User: What is the target, and where does the binder sit on it?

Model: It is a cyclic nucleotide-binding domain-containing protein from Chlamydia, possibly just one domain of it. The modelled site is a largely helical surface, mixing aromatic side chains with arginines and lysines.

User: Here is the target sequence: MRSALHLQHLRHFHNHGSILFENLLTIKDCFLLETKLQNFIAKASKTIDTVRWRENIFRSMPEIYTVVRKRRLDFFAAELVHRPKLSLVRDLWVFPGEEILEGEEDCMLFLLLSGDRAGSGIFFTGPYPSDLYELEKGTTGLLLAFSSVGIPVI

And here is the starting design, a 90-residue minibinder: DSDSSSSDDGNVWSVSEGYSSSSSSSASALQSPSTQRKFVRSVLKILKDDGATEEELEEELEDLYQYLSGWKGGLSYKEIKKVFKEFLKQ

Computed backbone of the complex, before any changes:
């Protein structure tokens, strides 16, 4: 199926501001991302404050870009918020139990990279859904933010 | 090395003790055309190793262009396509 999301997914997202998908990533994707993130952080931690060294890793780690594109995560985000196209503009590696802060981007995606639910993802707008917070507590995750890139001004 | 062929052993961007590329914030990593070309090659290699056909790789070039166009001095589509054609010859 060349799928757009089904109507029931769009309706759920509209009604709740969030939606959980299981098996959004494969276990292989999760292992690749977590391994690369661990290596990146092991090298980065010495001179940068805690948040900044974990932010916008995708600009140095093409694996984040390729997983987003291969799994059509940007395409799903765009459909959920009724935009023709969104692009990944920010990421943050989130440690287990850290608070997921609201961003100004058009759609957020929190990917679960470890634990029993590895490969699941929560798309959301606005605050991270409090009823899904327990999923975040048990796992290392990668927060992705999607926005319309600037439209050329003529 | 900003040209068509890049060597990881090149003295400008080789792994050296004077340049700590792996530990910097990612915010500035894609500011140069040379770094952007390397990013494009890395994406193509990752996708090809994951089983992408030549047609699927070519289809990705437009999205790479749009992604990189958010950076000051981003590569043109023509420049990205040149990197792609060179990639296919390897």
């Amino acid at each position: 199926m060349r799928s757009a999301l089904h109507l029931q997914h769009l309706r759920h997202f509209h009604n709740h501001g969030s939606i959980l998908f299981e098996n959004l990533l494969t276990i292989k994707d999760c292992f690749l991302l977590e391994t690369k993130l661990q290596n990146f952080i092991a090298k980065a931690s010495k001179t940068i404050d805690t948040v900044r060294w974990r932010e916008n890793i995708f600009r140095s780690m093409p694996e984040i870009y390729t997983v987003v594109r291969k799994r059509r995560l940007d395409f799903f985000a765009a459909e959920l918020v009724h935009r023709p196209k969104l692009s990944l503009v920010r990421d943050l590696w989130v440690f287990p139990g850290e608070e997921i802060l609201e961003g100004e981007e058009d759609c957020m995606l929190f990917l679960l990279l470890s634990g029993d639910r590895a490969g699941s993802g929560i798309f959301f707008t606005g605050p991270y859904p409090s009823d899904l917070y327990e999923l975040e507590k048990g796992t290392t995750g990668l927060l992705l933010a999607f926005s319309s890139v600037g439209i050329p001004v003529i | 090395d900003s040209d068509s062929s890049s060597s990881d052993d090149g003295n400008v961007w080789s792994v050296s003790e004077g340049y700590s590329s792996s530990s910097s914030s990612s915010a500035s990593a894609l500011q140069s055309p040379s770094t952007q070309r390397k990013f494009v090659r890395s994406v193509l290699k990752i996708l090809k190793d994951d089983g992408a056909t030549e047609e699927e790789l070519e289809e990705e070039l437009e999205d790479l262009y749009q992604y990189l166009s958010g950076w000051k001095g981003g590569l043109s589509y023509k420049e990205i396509k040149k990197v792609f054609k060179e990639f296919l010859k390897q």

How do they meet?

Model: The binder's second helix lays Phe39, Val43 and Ile46 across a patch formed by target Pro62, Tyr65 and Thr66. Its third helix reaches target Tyr65, Arg69 and Lys85. All structures and effects on binding here are computed from a predicted interface, not measured. Each candidate edits the best design so far, called the template.

User: I'm tempted to drop S22E with D63F from the panel. Would that mean missing a better binder?

Model: Binder Ser22 is a loop residue with no lasting contact, while Asp63 in the third helix forms salt bridges with target Arg69 and Lys85. Yes, keep it; predicted binding is far better, and this becomes the template. Phe63 lies against target Arg69 and Phe75, and the pose shifts, letting binder Gln66 hydrogen-bond to target Ser87. Glu22 makes no steady contact, so the added nonpolar packing is the likelier cause, though the edits aren't separated.

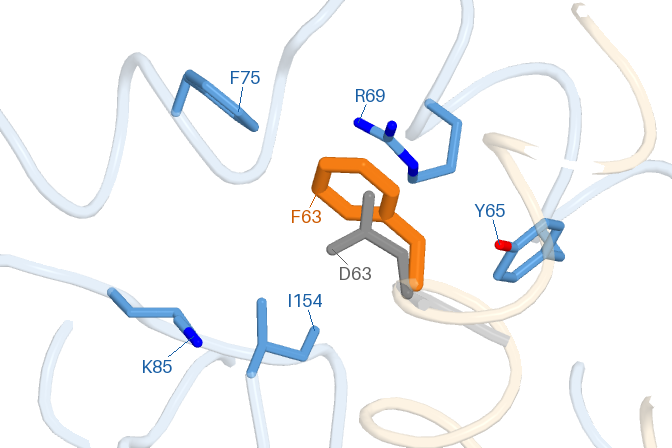
D63F beside target Arg69, Phe75 and Lys85, with the old side chain gray, the new one orange and target residues blue. Here and below, any dashes link polar atoms that lie close in one sampled model; only those that persist from model to model count as bonds in the text.

User: Should D9H with L47F be considered a downgrade from the template?

Model: Binder Asp9 sits in a loop without a target partner, and Leu47 in the second helix touches target Thr66. No, it is predicted to be a lateral move, so the template stays. His9 remains unengaged, while Phe47 keeps target Thr66 and adds Lys70. The position seems to accommodate a ring without rewarding it.

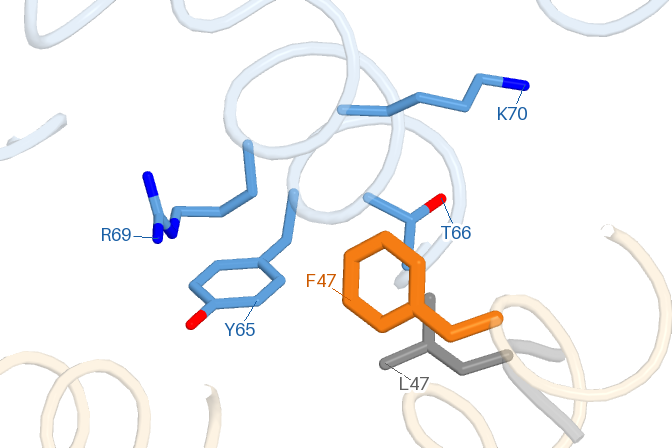
L47F with target Thr66 and Lys70.

User: Is complex formation favoured or disfavoured by L30Y with I46Q?

Model: In the template, Leu30 of the first helix has no steady contact, while Ile46 rests on target Pro62, Glu63 and Thr66. Formation is predicted to be disfavoured. Tyr30 finds no partner, and Gln46 loses target Pro62. A polar amide probably covers the proline ring less well than isoleucine's branched hydrocarbon does.

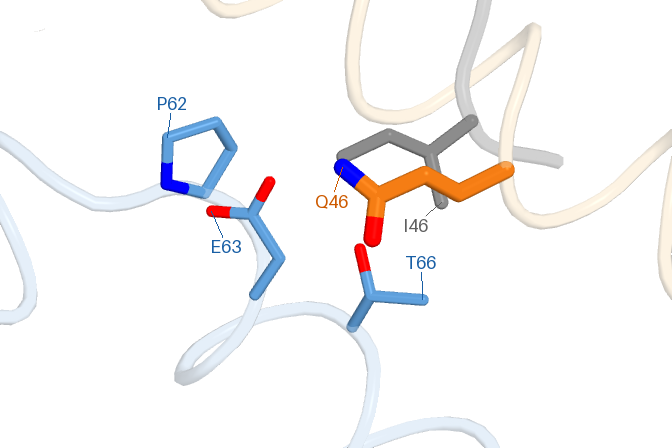
I46Q with target Pro62, Glu63 and Thr66.

User: Would I miss a better binder by dropping E60D with E62H?

Model: Both are in the third helix. Binder Glu60 packs against and hydrogen-bonds to target Tyr65 and forms a salt bridge with Arg69; Glu62 has no regular partner. No, drop it; predicted binding declines. Asp60 keeps those interactions and His62 adds none, but binder Gln66 loses its bond to target Ser87. The shorter acid may pull the helix out of place, though the contacts don't settle this.

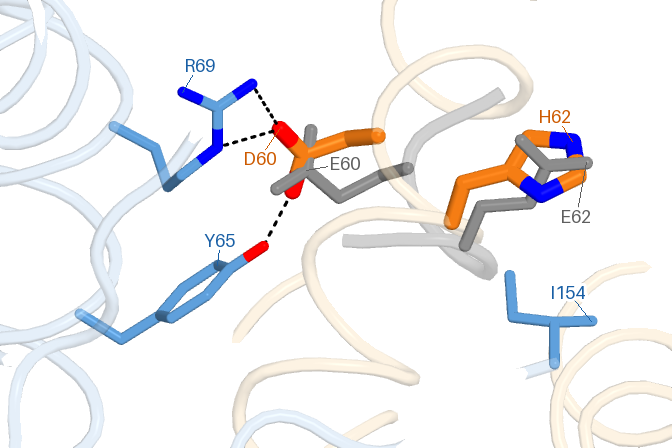
E60D and E62H with target Tyr65, Arg69 and Ile154.

User: Is F39Y with E62Y a step down from the template?

Model: Binder Phe39 nestles against target Arg59, Pro62 and Tyr65, and Glu62 is unengaged. Yes, it is a predicted downgrade. Tyr39 hydrogen-bonds to the backbone of target Phe58 but leaves target Tyr65, while binder Phe63 loses target Phe75. Tyr62 gains nothing. Accommodating the hydroxyl may cost more in packing than its bond returns.

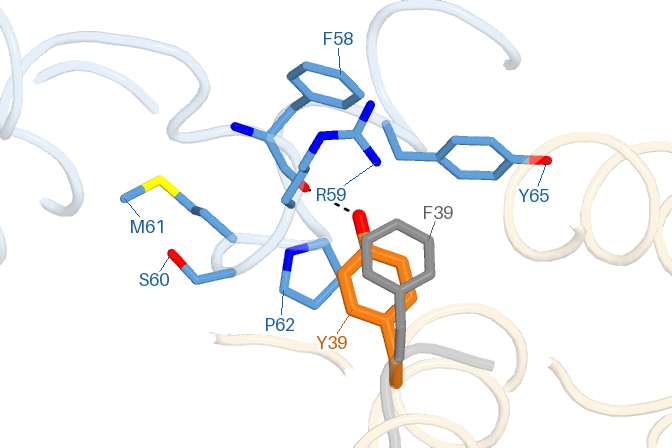
F39Y with target Phe58, Arg59, Pro62 and Tyr65.

User: Does E60Q with Y65E favour or disfavour the complex?

Model: Binder Glu60 holds target Tyr65 and Arg69, while the binder's own Tyr65, in the third helix, has no stable contact. The complex is predicted to be strongly disfavoured. No reliable pose emerges, so new contacts can't be described. Losing the charge that pairs with target Arg69 is a plausible cause, but Glu65 could contribute.

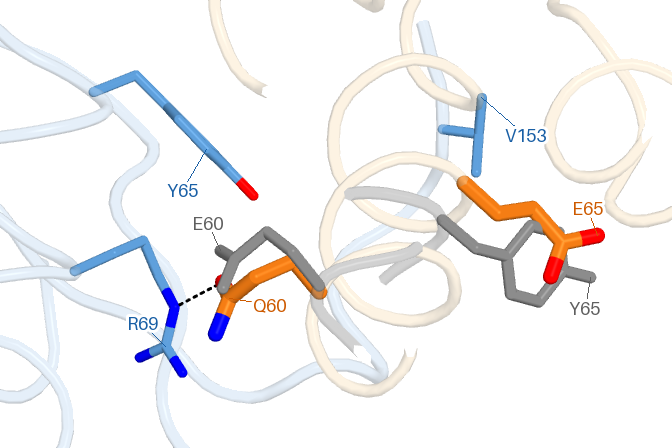
Binder edits E60Q and Y65E with target Tyr65, Arg69 and Val153.

User: If I leave out I46S with L47M, am I passing over a better binder?

Model: Binder Ile46 covers target Pro62, Glu63 and Thr66, and Leu47 also touches Thr66. No, leave it out; predicted binding falls sharply. The binder adopts a different pose, with neither new residue in steady contact. Serine is probably too small and polar to replace isoleucine, although methionine's share is unknown.

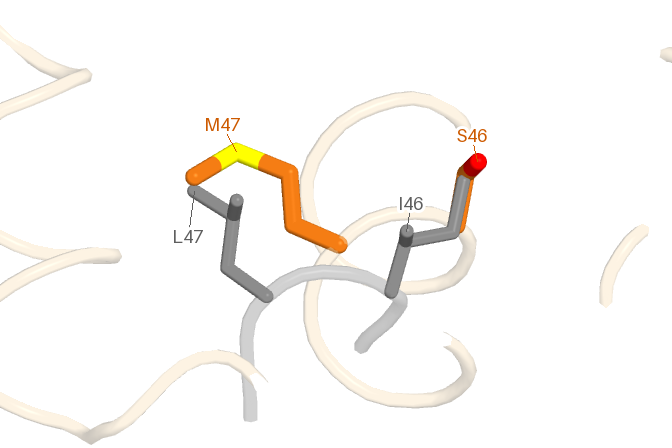
I46S and L47M, with the old binder laid onto the new pose.

User: Should I count E60F with E62Q as a downgrade?

Model: Binder Glu60 again starts out bonded to target Tyr65 and Arg69, with Glu62 free. Yes, a large predicted downgrade, with no trustworthy pose to inspect. Phenylalanine can supply neither the hydrogen bond nor the salt bridge, which may explain the loss.

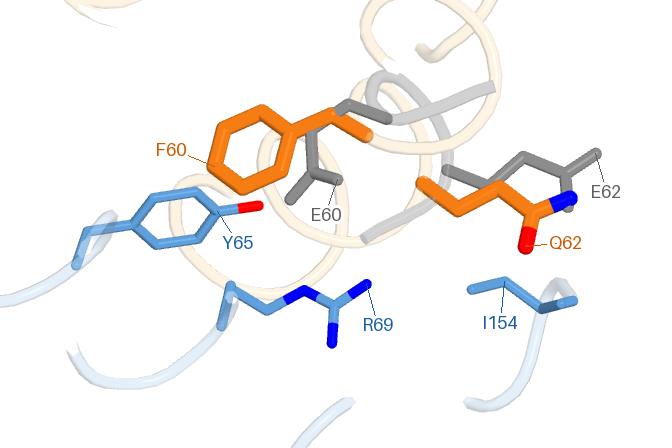
E60F and E62Q laid onto the earlier design's pose, with target Tyr65, Arg69 and Ile154.

User: Is complex formation helped or hindered by F39I with E62D?

Model: Binder Phe39 spans target Arg59, Pro62 and Tyr65, whereas Glu62 has no steady partner. Formation is predicted to be greatly hindered. Ile39 only grazes target Arg59, and Asp62 stays unengaged. Being hydrophobic is apparently not enough at position 39; the ring's reach and flat shape seem to matter.

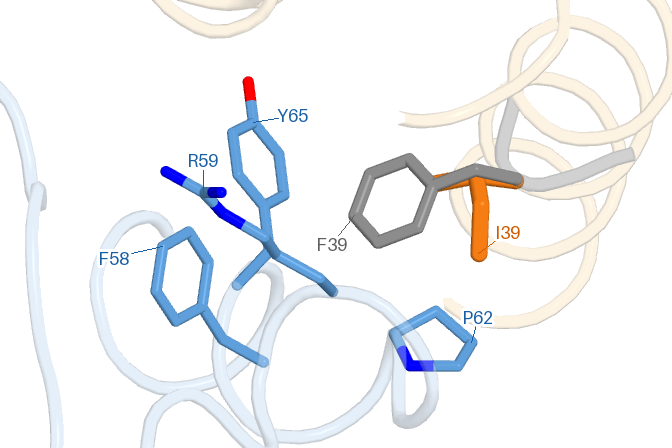
F39I with target Phe58, Arg59, Pro62 and Tyr65.

User: I'm tempted to skip I46Y with E60P. Would I lose a better binder?

Model: Binder Ile46 sits on target Pro62, Glu63 and Thr66, and Glu60 engages target Tyr65 and Arg69. No, skip it; binding is expected to be far worse. The pose is too uncertain to assign contacts. Proline removes the acid and may distort the third helix, while tyrosine may be too bulky for its patch.

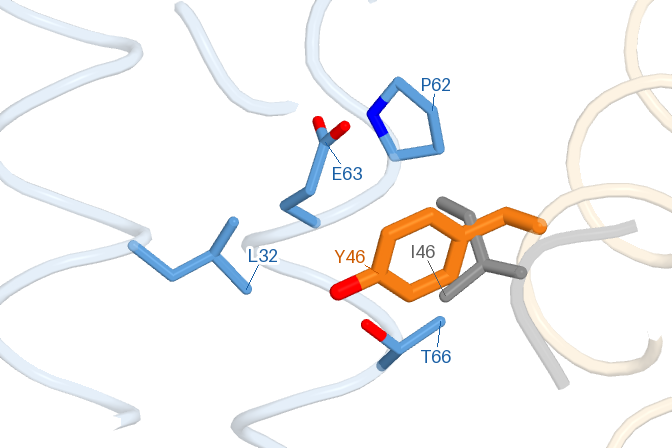
I46Y laid onto the earlier design's pose, with target Leu32, Pro62, Glu63 and Thr66.

User: Is the candidate with W13V and V15I a downgrade?

Model: Both lie in a binder loop, where Trp13 brushes target Glu55 and Val15 has no lasting contact. No, the prediction is essentially a lateral move, and the template is unchanged. Neither new residue engages the target, suggesting that the tryptophan contributes little.

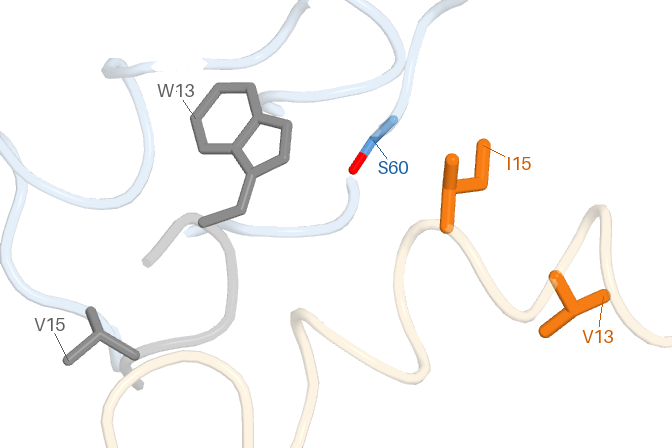
W13V and V15I near target Ser60, with the old binder laid onto the new pose.

User: Is the complex favoured or disfavoured by V15L with Q66M?

Model: Binder Val15 is unengaged, while Gln66 in the third helix leans on target Lys85 and hydrogen-bonds to Ser87. It is favoured in the prediction, and this candidate becomes the template. Leu15 reaches target Phe40, and Met66 packs against target Lys85, Ser87 and Ile151. Binder Tyr67 also leaves target Phe58 and gains a hydrogen bond to Asp74. Broader nonpolar contact probably helps, through either edit or both.

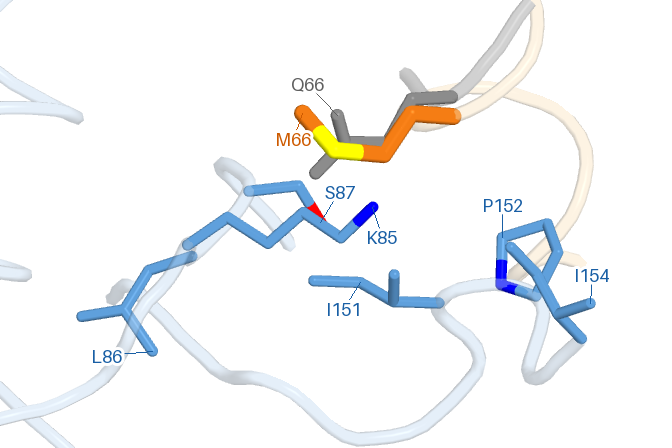
Q66M with target Lys85, Ser87 and Ile151.

User: Would dropping S6Y with Y65R cost me a better binder?

Model: Binder Ser6 is a loop residue without a partner, and binder Tyr65 now rests on target Pro152. No, drop it; computed binding declines. Neither replacement makes steady contact, and binder Met66 loses target Ser87 and Ile151. A ring against the proline may help seat this part of the helix.

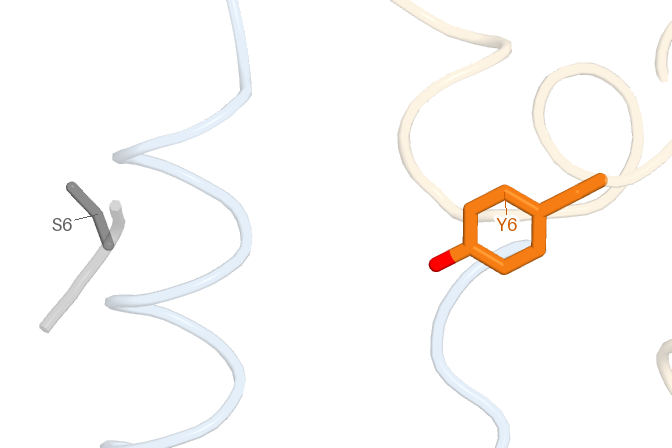
S6Y, with the old binder laid onto the new pose.

User: Should V12F with Y67T be considered a downgrade?

Model: Binder Val12, in a loop, grazes target Lys43. Tyr67 in the third helix contacts target Tyr65, Arg69, Ser87 and Leu88 and hydrogen-bonds to Asp74. No, it is a predicted upgrade and becomes the template. Phe12 only brushes target Ile48, and Thr67 keeps just target Tyr65. As the pose shifts, however, binder Gln31 meets target Arg59, binder Phe39 reaches target Phe58, and binder Glu62 pairs with target Lys85. This reseating may explain the gain, but neither edit can be credited alone.

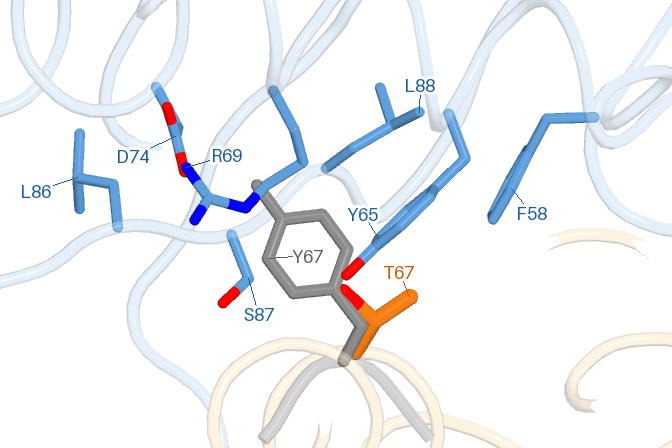
Y67T with target Tyr65, Arg69, Asp74 and Leu88.

User: Does L47Q with Y65F favour or disfavour complex formation?

Model: Binder Leu47 touches target Thr66, while binder Tyr65 lies on target Pro152 and hydrogen-bonds to the Val153 backbone. Neither; predicted formation is about the same, so the template stays. Gln47 skims target Thr66 and Arg69, and Phe65 retains Pro152. The ring appears to matter more than its hydroxyl.

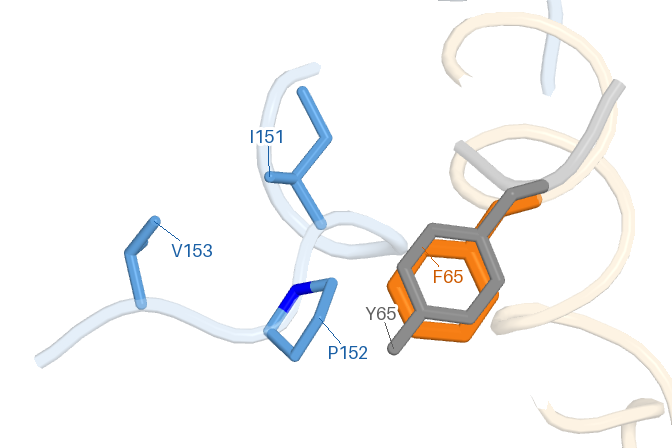
Binder edit Y65F with target Ile151, Pro152 and Val153.

User: I'm inclined to drop F63Q with T67H. Would I miss a better binder?

Model: Binder Phe63 contacts target Arg69 and Phe75, and Thr67 touches target Tyr65. No, it is predicted to bind about the same, and the template stands. Gln63 keeps only target Arg69, while His67 packs against target Phe58, Tyr65 and Leu88 and hydrogen-bonds to the Leu88 backbone. Binder Phe39 loses target Phe58 and Arg59, so gains and losses may cancel.

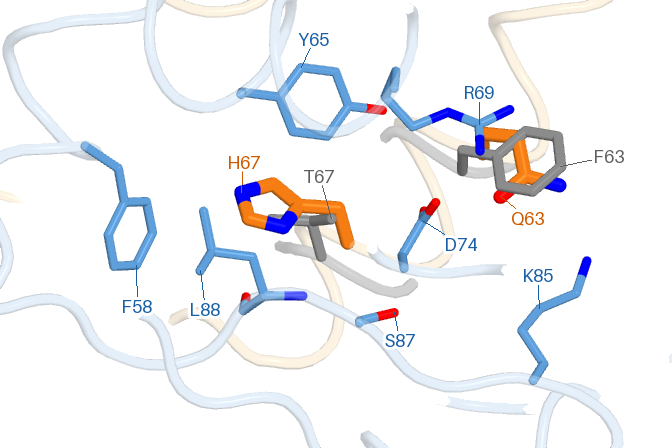
T67H and F63Q with target Phe58, Tyr65, Arg69 and Leu88.

User: Which design is best overall?

Model: The one carrying V12F, V15L, S22E, D63F, Q66M and Y67T. It is predicted to bind far better than the start, with a confidently modelled interface. Its sequence is: DSDSSSSDDGNFWSLSEGYSSESSSSASALQSPSTQRKFVRSVLKILKDDGATEEELEEELEFLYMTLSGWKGGLSYKEIKKVFKEFLKQ

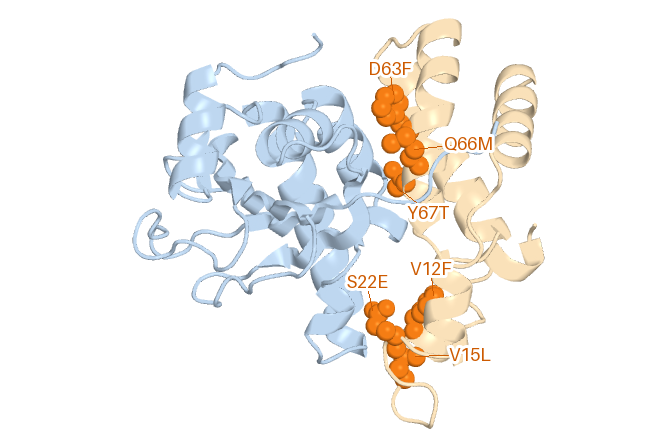
The whole final complex, with the target pale blue, the binder pale orange and side chains that differ from the start as orange spheres.

User: What does this target want from a binder?

Model: The predictions favour a core of binder Phe39 and Ile46 around target Pro62, with Glu60 bonding to target Tyr65 and Arg69. They also favour nonpolar packing along the third helix: Phe63 on target Arg69 and Phe75, an aromatic ring at binder position 65 on target Pro152, and Met66 on target Lys85. Threonine suffices at binder position 67, histidine there is tolerated alongside Gln63, and position 47 accepts varied side chains.

Because the edits come in pairs, these preferences are inferences. The predictions argue against shortening, neutralising or otherwise replacing binder Glu60, putting tyrosine or isoleucine at 39, placing polar or bulky residues at 46, and introducing a charge at 65.